Scientist: The target is a phage protein with this sequence: MTQQYNNFEREFGWEDEIVQDSSYVLLEPGEYWFTVTKIERQRHIPNPNSRSKNPLPPCNKAVVTLSILNMEGDKKEITYNLFLHSRTEGMLSAFFGAIGLKKHGEPLKMDWNAVLNSVGVCNVKKAISTNGNEYNDIGFMVYADEVDVTKQLNTRPNLLNQNSYPQNGSNQNYQQPAYQQPQQPNFAQQPQAQAGYQAGQF

The starting binder is a nanobody: EVKLVESGGGLVQPGGSLRLSCAASGFTEDFQFIGWYRQTPGKQRDLVADIFAGGSTYYGDSVKGRFTISRDNTKNTVYLQMNSLKPEDTAVYYCAAFLSHQNPDLYWGQGTQVTVSS

Predicted structure:
């Protein structure tokens, strides 16, 4: 009954059996291992139509792509914006903490060259676009030394030299390095129905 | 839409304590962080403390060990417990929320005055 197609690109005949479904990956809410597969340096410019009394001023922005594989091997890519501004320093700290480069209460000189291919844990949530469609977004980053390895809904990516520890509370055997040089990507092959969805649609 | 209402400010002697509250309403999605900033006349607003949706906290250096931020999710209320208050803590304290990394504006409350003097 079960058929499996080759990965090789090919033309279908008119009566060939198709097996694979169209896939839009929507992750269940929870904690996931991610790999950073892309980083772009951009500039934040405040929306001139904003009604905020005190919008975030112009500043540098890093747009990171977080790649997440579910247990079925489906890939989801979620972009995450990091603003280089003191108002959002806690988000920068949590991100670098998640990839093992920052500890609570300790200063860090940011090294953006170390970000590509880094691994960490984040909370993924569902959000609703203005059109009523569900999509995935990042709820928060989990500092590497606070990861509970029993909570993730996927498996840690298999990257060389990955150690992250110590871990609090529930488990102690997970390791991820406090700092890593970039590793080569080991996925990020297929964009799913979407990589560019966004909270900014609000 | 997002509305932040601060309370709990007032006059207190050095060494005293106050507890500020920020009641948050009107948000349609989870915020990424919410916290407290303070401002004295002629100066910029300084971060006091943030609490993130996952429970992690972040403090400005001048208040570490003296101030504690916490959140009661059942009431959508964020608290700032201020202990060992000093005259230099005198400021208007603002609650501020950051909803989305996609649109990084802060939503601000009206502020509450804290005065520490003998």
């Amino acid at each position: 009954m079960t058929q499996q197609y080759n990965n090789f690109e090919r033309e279908f005949g008119w009566e060939d059996e198709i097996v694979q479904d169209s896939s839009y990956v929507l992750l269940e809410p929870g904690e996931y291992w991610f790999t950073v597969t892309k980083i772009e340096r951009q500039r934040h410019i405040p929306n001139p139509n904003s009604r905020s009394k005190n919008p975030l001023p112009p500043c540098n922005k890093a747009v990171v792509t977080l790649s997440i594989l579910n247990m079925e091997g489906d890939k989801k890519e979620i972009t995450y914006n990091l603003f280089l501004h003191s108002r959002t320093e806690g988000m920068l700290s949590a991100f670098f903490g998640a990839i093992g480069l920052k500890k609570h209460g300790e200063p860090l000189k940011m090294d953006w060259n170390a970000v590509l291919n880094s691994v960490g844990v984040c909370n993924v949530k569902k959000a609703i676009s203005t059109n009523g469609n569900e999509y995935n977004d990042i709820g928060f980053m989990v500092y590497a030394d606070e990861v509970d390895v029993t909570k993730q809904l996927n498996t840690r990516p298999n990257l060389l030299n990955q150690n992250s520890y110590p871990q609090n509370g529930s488990n102690q055997n997970y390791q991820q390095p406090a700092y890593q040089q970039p590793q080569q990507p080991n996925f990020a092959q297929q964009p799913q129905a979407q990589a560019g969805y966004q909270a900014g649609q609000f | 839409e997002v509305k932040l209402v601060e309370s709990g400010g007032g006059l207190v002697q050095p060494g005293g304590s106050l507890r500020l509250s920020c009641a948050a309403s009107g948000f349609t999605e989870d915020f990424q962080f919410i916290g407290w900033y303070r401002q004295t006349p002629g100066k910029q607003r300084d971060l006091v403390a943030d609490i993130f949706a996952g429970g992690s906290t972040y403090y400005g250096d001048s208040v570490k060990g003296r101030f504690t931020i916490s959140r009661d999710n059942t009431k959508n209320t964020v608290y700032l417990q201020m202990n060992s208050l000093k005259p230099e803590d005198t400021a208007v304290y603002y609650c501020a929320a950051f909803l989305s990394h996609q649109n990084p504006d802060l939503y601000w409350g009206q502020g509450t005055q804290v005065t520490v003097s003998s």

Where do they meet?

Colleague: Every structure and binding effect here is computed rather than measured. Numbering runs sequentially along each chain, with no antibody scheme. Binder F33, F52, Y58 and F98 gather around target T88 and the helix at E89 to M91. In CDR3, binder H101 hydrogen-bonds to target strand residues N81 and D137, while the end of CDR3 meets the target loop from S50 to L56. Binder Y37 hydrogen-bonds to the backbone of target R87, and binder Y58 to target E89.

Scientist: Binder D30, in CDR1, hydrogen-bonds through its backbone to target K125. How does D30I affect recognition?

Colleague: Recognition is predicted to suffer. Isoleucine only grazes target K125 and F202, the binder shifts, and its Y37 and Y58 lose their hydrogen bonds. An acidic residue probably suits the nearby lysine better.

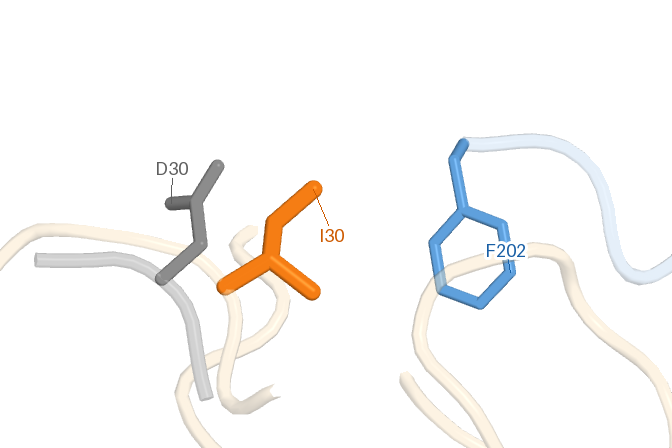
D30I near target F202, with the old binder overlaid on the new pose, the old side chain gray, the new one orange and the target blue. Only one of the repeated predictions is pictured each time, with dashes for its possible hydrogen bonds; only those that persist from model to model count as bonds in the text.

Scientist: Binder L106, in CDR3, rests against target R87. Would L106T bind less well than the starting design?

Colleague: Yes, less well, by prediction. Threonine makes a backbone hydrogen bond to target S52 but gives up R87, and the bonds from binder Y37 and Y58 disappear. It may be too small and polar to cover the arginine.

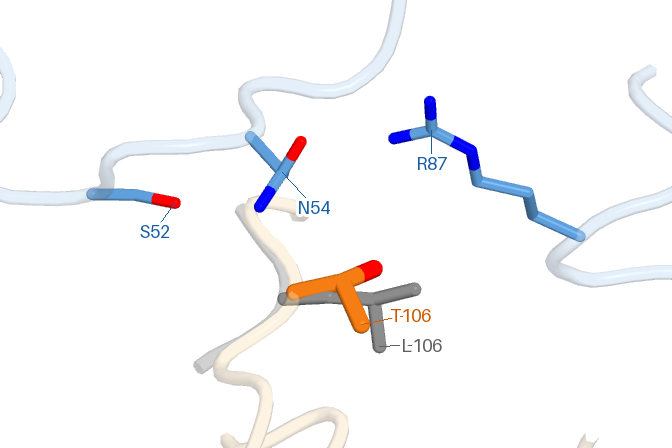
L106T with target S52, N54 and R87.

Scientist: Binder G54, in CDR2, just brushes target F140. Describe how the G54W mutant binds.

Colleague: Much more weakly than the start, as modelled. Tryptophan lies against target A94 and F140, but binder F52 leaves target M91 and binder Y58 loses its hydrogen bond. The added bulk seems to unseat its neighbours.

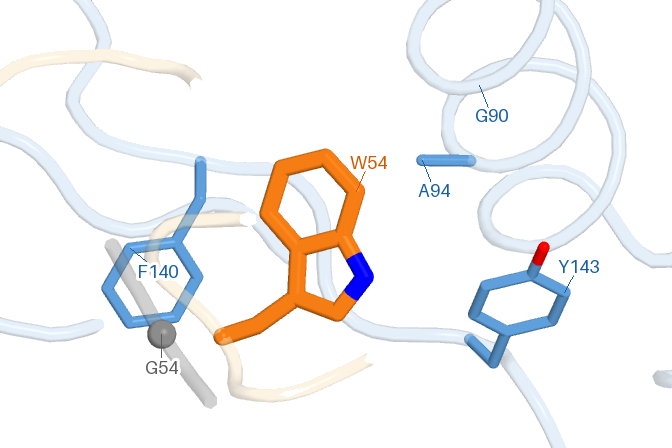
G54W with target G90, A94, F140 and Y143.

Scientist: Back to binder D30 and its backbone bond to target K125. What does D30Y do to the bound state?

Colleague: It is predicted to destabilise it. The backbone bond survives, yet the binder moves and its Y37 and Y58 bonds break. Both replacements remove the negative charge, which may be what matters.

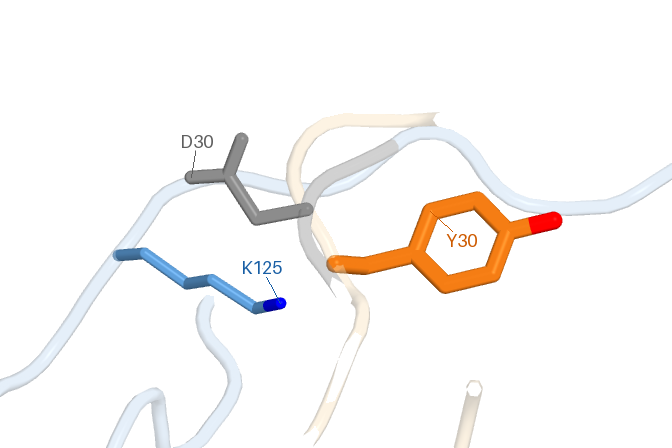
D30Y beside target K125.

Scientist: In CDR3, binder F98 touches target T88 and M91, and binder L106 touches target R87. Which way does affinity move with F98K+L106Q?

Colleague: Predicted affinity moves downward. Glutamine hydrogen-bonds to target S52 and N54 and touches F202, while lysine only skims target Y197 and G200. Binder F52 slides from the target helix to F140. Losing hydrophobic packing probably outweighs the new bonds, though neither edit can be blamed alone.

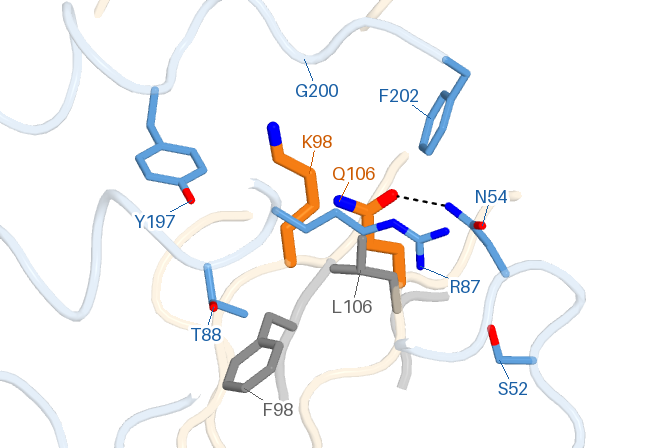
F98K+L106Q with target S52, N54, R87, T88, Y197, G200 and F202.

Scientist: Binder S56, in CDR2, lightly touches target H104, Y143 and E146, while binder S100, in CDR3, has no regular partner. What happens to recognition with S56P+S100W?

Colleague: It suffers badly in the prediction. No reliable bound arrangement emerges, so contacts cannot explain the loss or separate the edits.

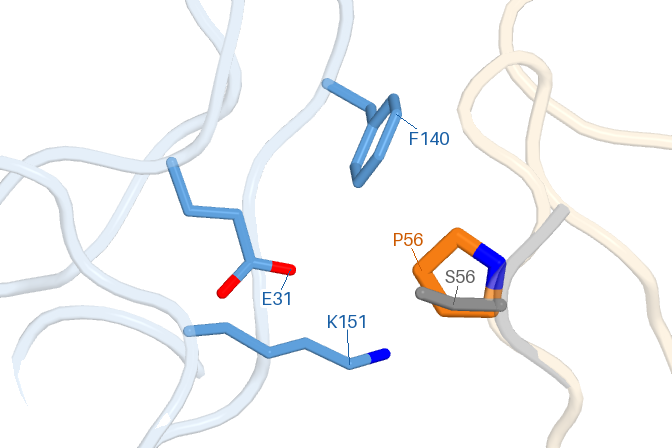
S56P with target E31, F140 and K151, the old binder overlaid on the new pose.

Scientist: Binder Q102, in CDR3, sits against target G200. Would Q102R bind less well than the start?

Colleague: No, it is predicted to bind better, and becomes the best design so far. The pose adjusts, and arginine forms a salt bridge with target D137 and hydrogen bonds to the side chain and backbone of T79. Its length and positive charge appear well matched to these strands.

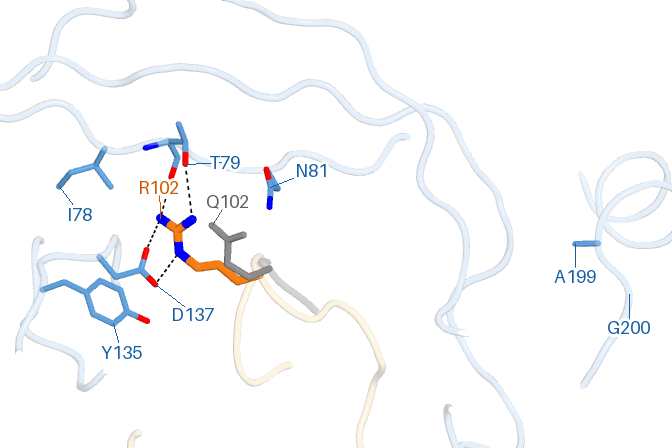
Q102R with target I78, T79, N81, Y135, D137 and G200.

Scientist: So R102 stays. Binder F33, in CDR1, leans on target M91. How does adding F33L change binding?

Colleague: Computed binding is far weaker. Leucine loses target M91 and scarcely reaches R87, and the bonds from binder Y37 and Y58 go. Aromatic rings pair well with methionine, and this one probably helps seat the binder.

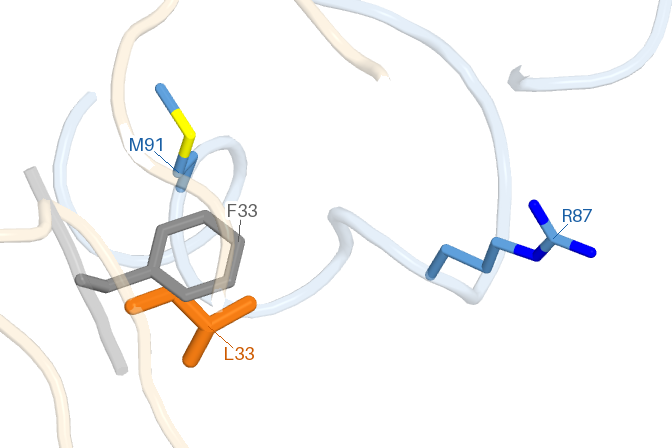
F33L with target R87 and M91.

Scientist: Binder F98 covers target T88 and M91. How would you characterise the impact of F98L on the bound state?

Colleague: The modelled complex is destabilised. Leucine keeps target M91 but loses T88, and binder Y58 parts from target E89. Together with the lysine mutant, this suggests that the broad ring matters.

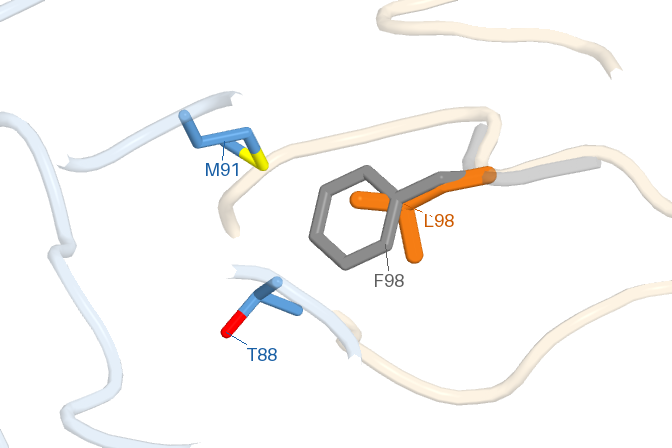
F98L with target T88 and M91.

Scientist: Where does affinity go with G54K, at the binder glycine that brushes target F140?

Colleague: Sharply downward, in the prediction. Lysine contacts target F140 and V142, but the binder shifts and its Y58 leaves target E89 and G90. As with tryptophan, making room seems to cost contact with the helix.

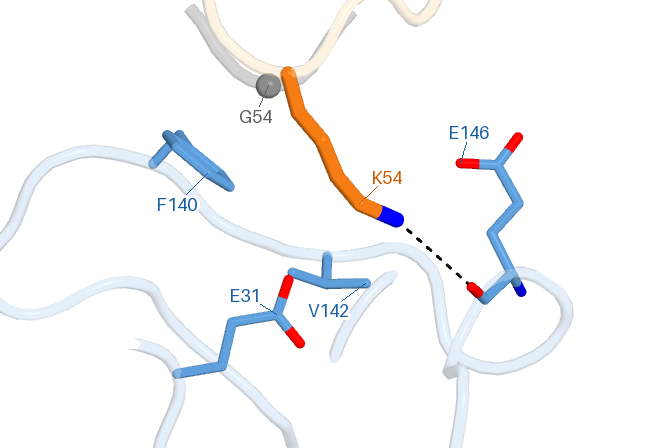
G54K with target E31, F140, V142 and E146.

Scientist: What about recognition with L106N, replacing the binder leucine against target R87?

Colleague: It is expected to suffer greatly. There is no trustworthy pose to interpret, though the result fits a dislike of polar replacements here.

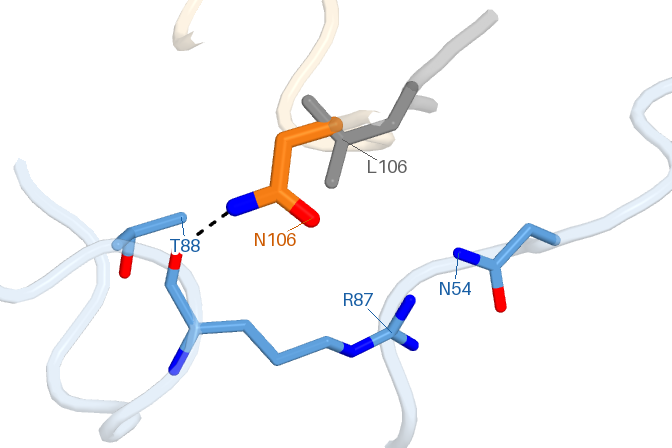
L106N with target N54, R87 and T88.

Scientist: Binder E29, in CDR1, now has a salt bridge to target K125, and binder L106 still meets target R87. Would E29F+L106F bind less well than the best design so far?

Colleague: No, predicted binding improves, and both edits carry forward. Binder F29 has no lasting contact, but binder D30 takes over the salt bridge. Binder F106 nestles against target L56, R87 and T88, with a backbone bond to S52. That wider packing is a plausible cause, but neither edit appears alone.

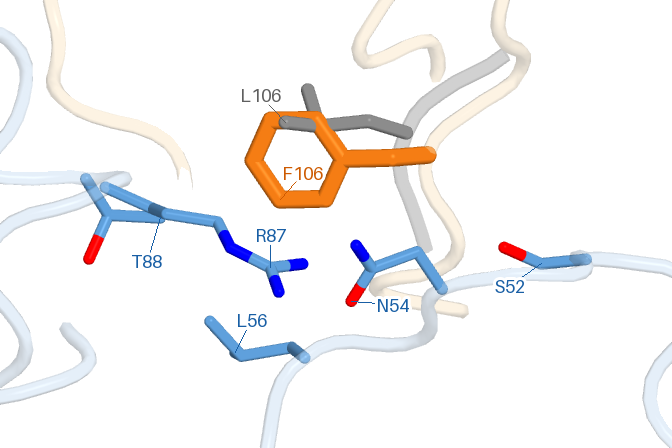
L106F with target S52, N54, L56, R87 and T88.

Scientist: Binder I51, in CDR2, makes no consistent target contact. Describe how the I51R mutant binds.

Colleague: Far more weakly than the best design so far, as computed. Arginine finds no partner either, yet the binder moves and its Y58 leaves target E89. Direct contacts don't explain this; perhaps isoleucine supports the loop from within.

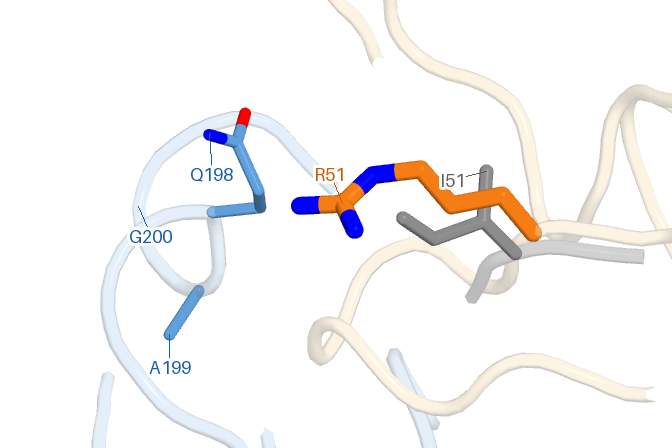
I51R with target Q198, A199 and G200.

Scientist: Binder G54 still only grazes target F140. What does G54Y do to the bound state?

Colleague: The prediction is strong destabilisation. Tyrosine lies on target F140, but binder Y58 trades target E89 for Y143, and binder Y37 loses its bond. Aromatic and charged replacements fare alike, suggesting a need for glycine's small size or backbone freedom.

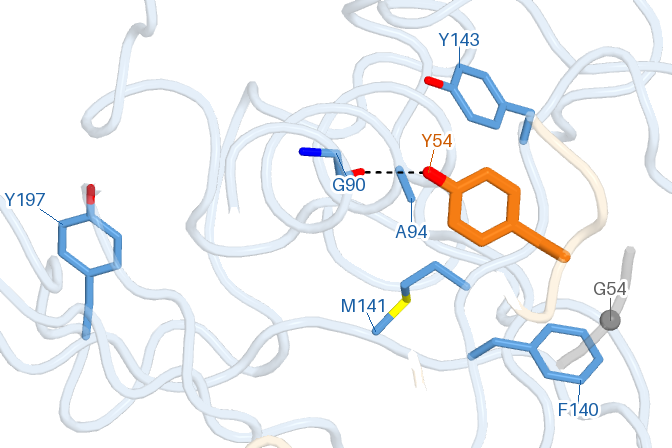
G54Y with target G90, A94, F140, M141 and Y143.

Scientist: Next door, binder A53 now makes only glancing contact with target F140. Which way does affinity move with A53V?

Colleague: Predicted affinity stays about where it is, so alanine remains. Valine sits more fully against target F140 and the pose shifts, but that extra contact apparently adds little.

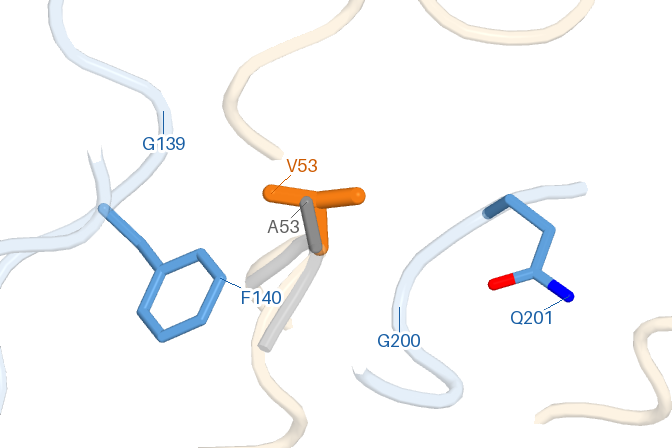
A53V with target G139, F140, G200 and Q201.

Scientist: Binder Y59, in CDR2, touches target Q201, while binder Y107, in CDR3, has no stable contact. How does Y59E+Y107D affect recognition?

Colleague: It looks essentially the same in the prediction, and the edits aren't kept. Neither new residue engages the target steadily, so the contact with target Q201 seems dispensable.

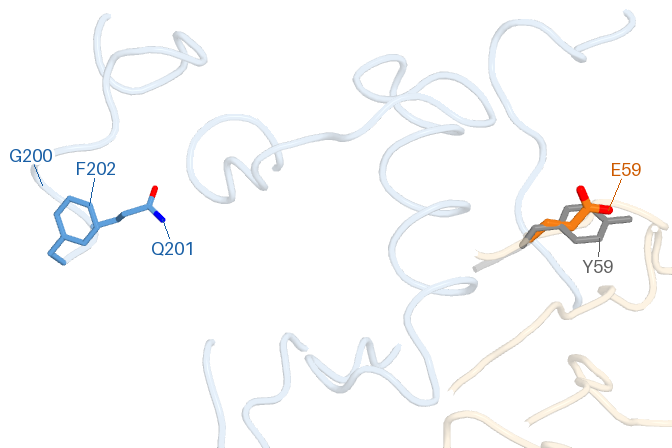
Y59E with target G200, Q201 and F202.

Scientist: Binder F106 lies against target L56, R87 and T88 and bonds to S52. Would F106Y bind less well?

Colleague: Yes, less well, as modelled. Tyrosine keeps target S52, L56 and R87 but loses T88. It hydrogen-bonds to the backbone of target R87, while binder Y37 loses its bond there and binder Y58 leaves target E89. The hydroxyl may be competing for a partner that is already satisfied.

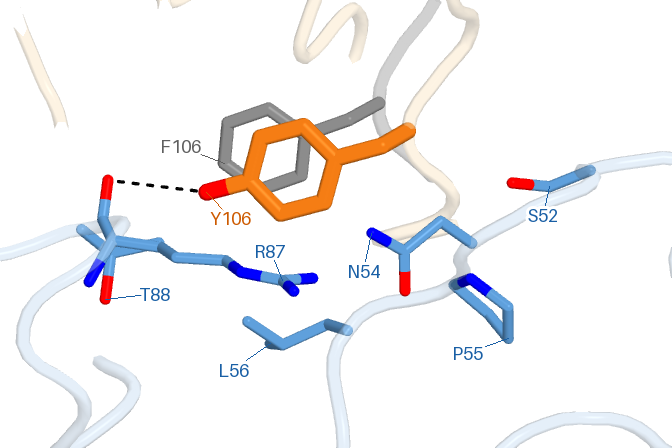
F106Y with target S52, N54, P55, L56, R87 and T88.

Scientist: Take binder A53 again, at the edge of target F140. How does the A53P mutant compare with the best design so far?

Colleague: It is predicted to bind more tightly, and the edit is kept. Proline rests on target F140, and in the shifted pose binder Q32 and K64 hydrogen-bond to the backbones of target G139 and G105, respectively. Since valine reaches F140 without benefit, proline's restraint of the loop may be the difference.

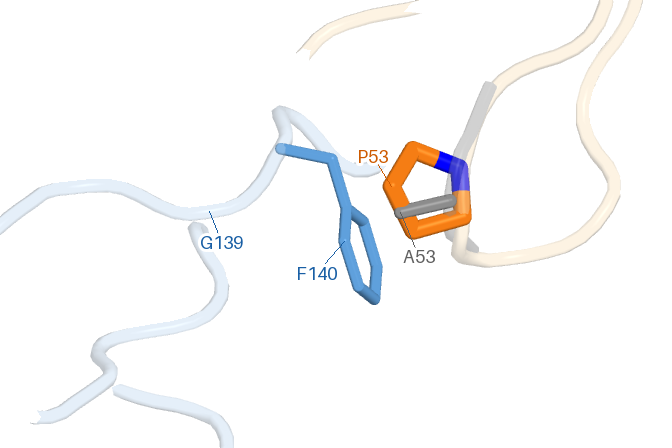
A53P with target G139 and F140.

Scientist: Which design is best overall?

Colleague: The one carrying E29F+A53P+Q102R+L106F. It is predicted to bind far better than the start, with a confidently modelled interface. Its sequence is: EVKLVESGGGLVQPGGSLRLSCAASGFTFDFQFIGWYRQTPGKQRDLVADIFPGGSTYYGDSVKGRFTISRDNTKNTVYLQMNSLKPEDTAVYYCAAFLSHRNPDFYWGQGTQVTVSS

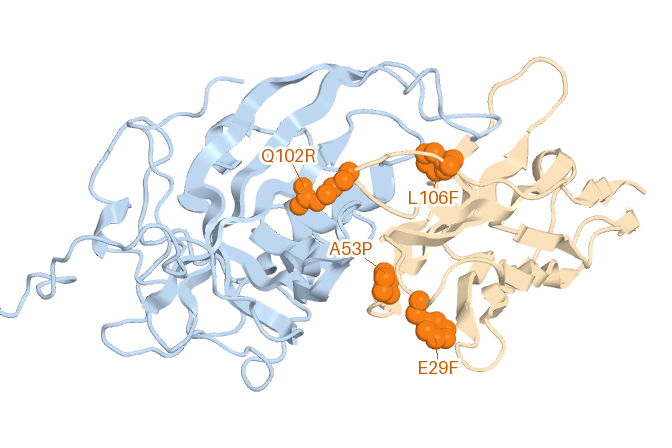
The whole final complex, with the target pale blue, the binder pale orange and the side chains changed from the start as orange spheres.

Scientist: What does this target want from a binder?

Colleague: The predictions favor aromatic rings around target R87 to M91: binder F33, F52, Y58 and F98, plus phenylalanine at 106 reaching target L56. Along the target strands they favor polar partners, with binder H101 at target N81 and binder R102 spanning target T79 and D137. They also prefer aspartate at binder position 30, near target K125, and proline then glycine at binder positions 53 and 54, beside target F140.

In the binder, they argue against bulk at 54, leucine at 33 or 98, polar groups at 106 and arginine at 51. Many mutants with weaker predicted binding gain local contacts while losing the hydrogen bond from binder Y58 to target E89, often along with that from binder Y37 to target R87. The predictions favor new contacts that leave those bonds in place.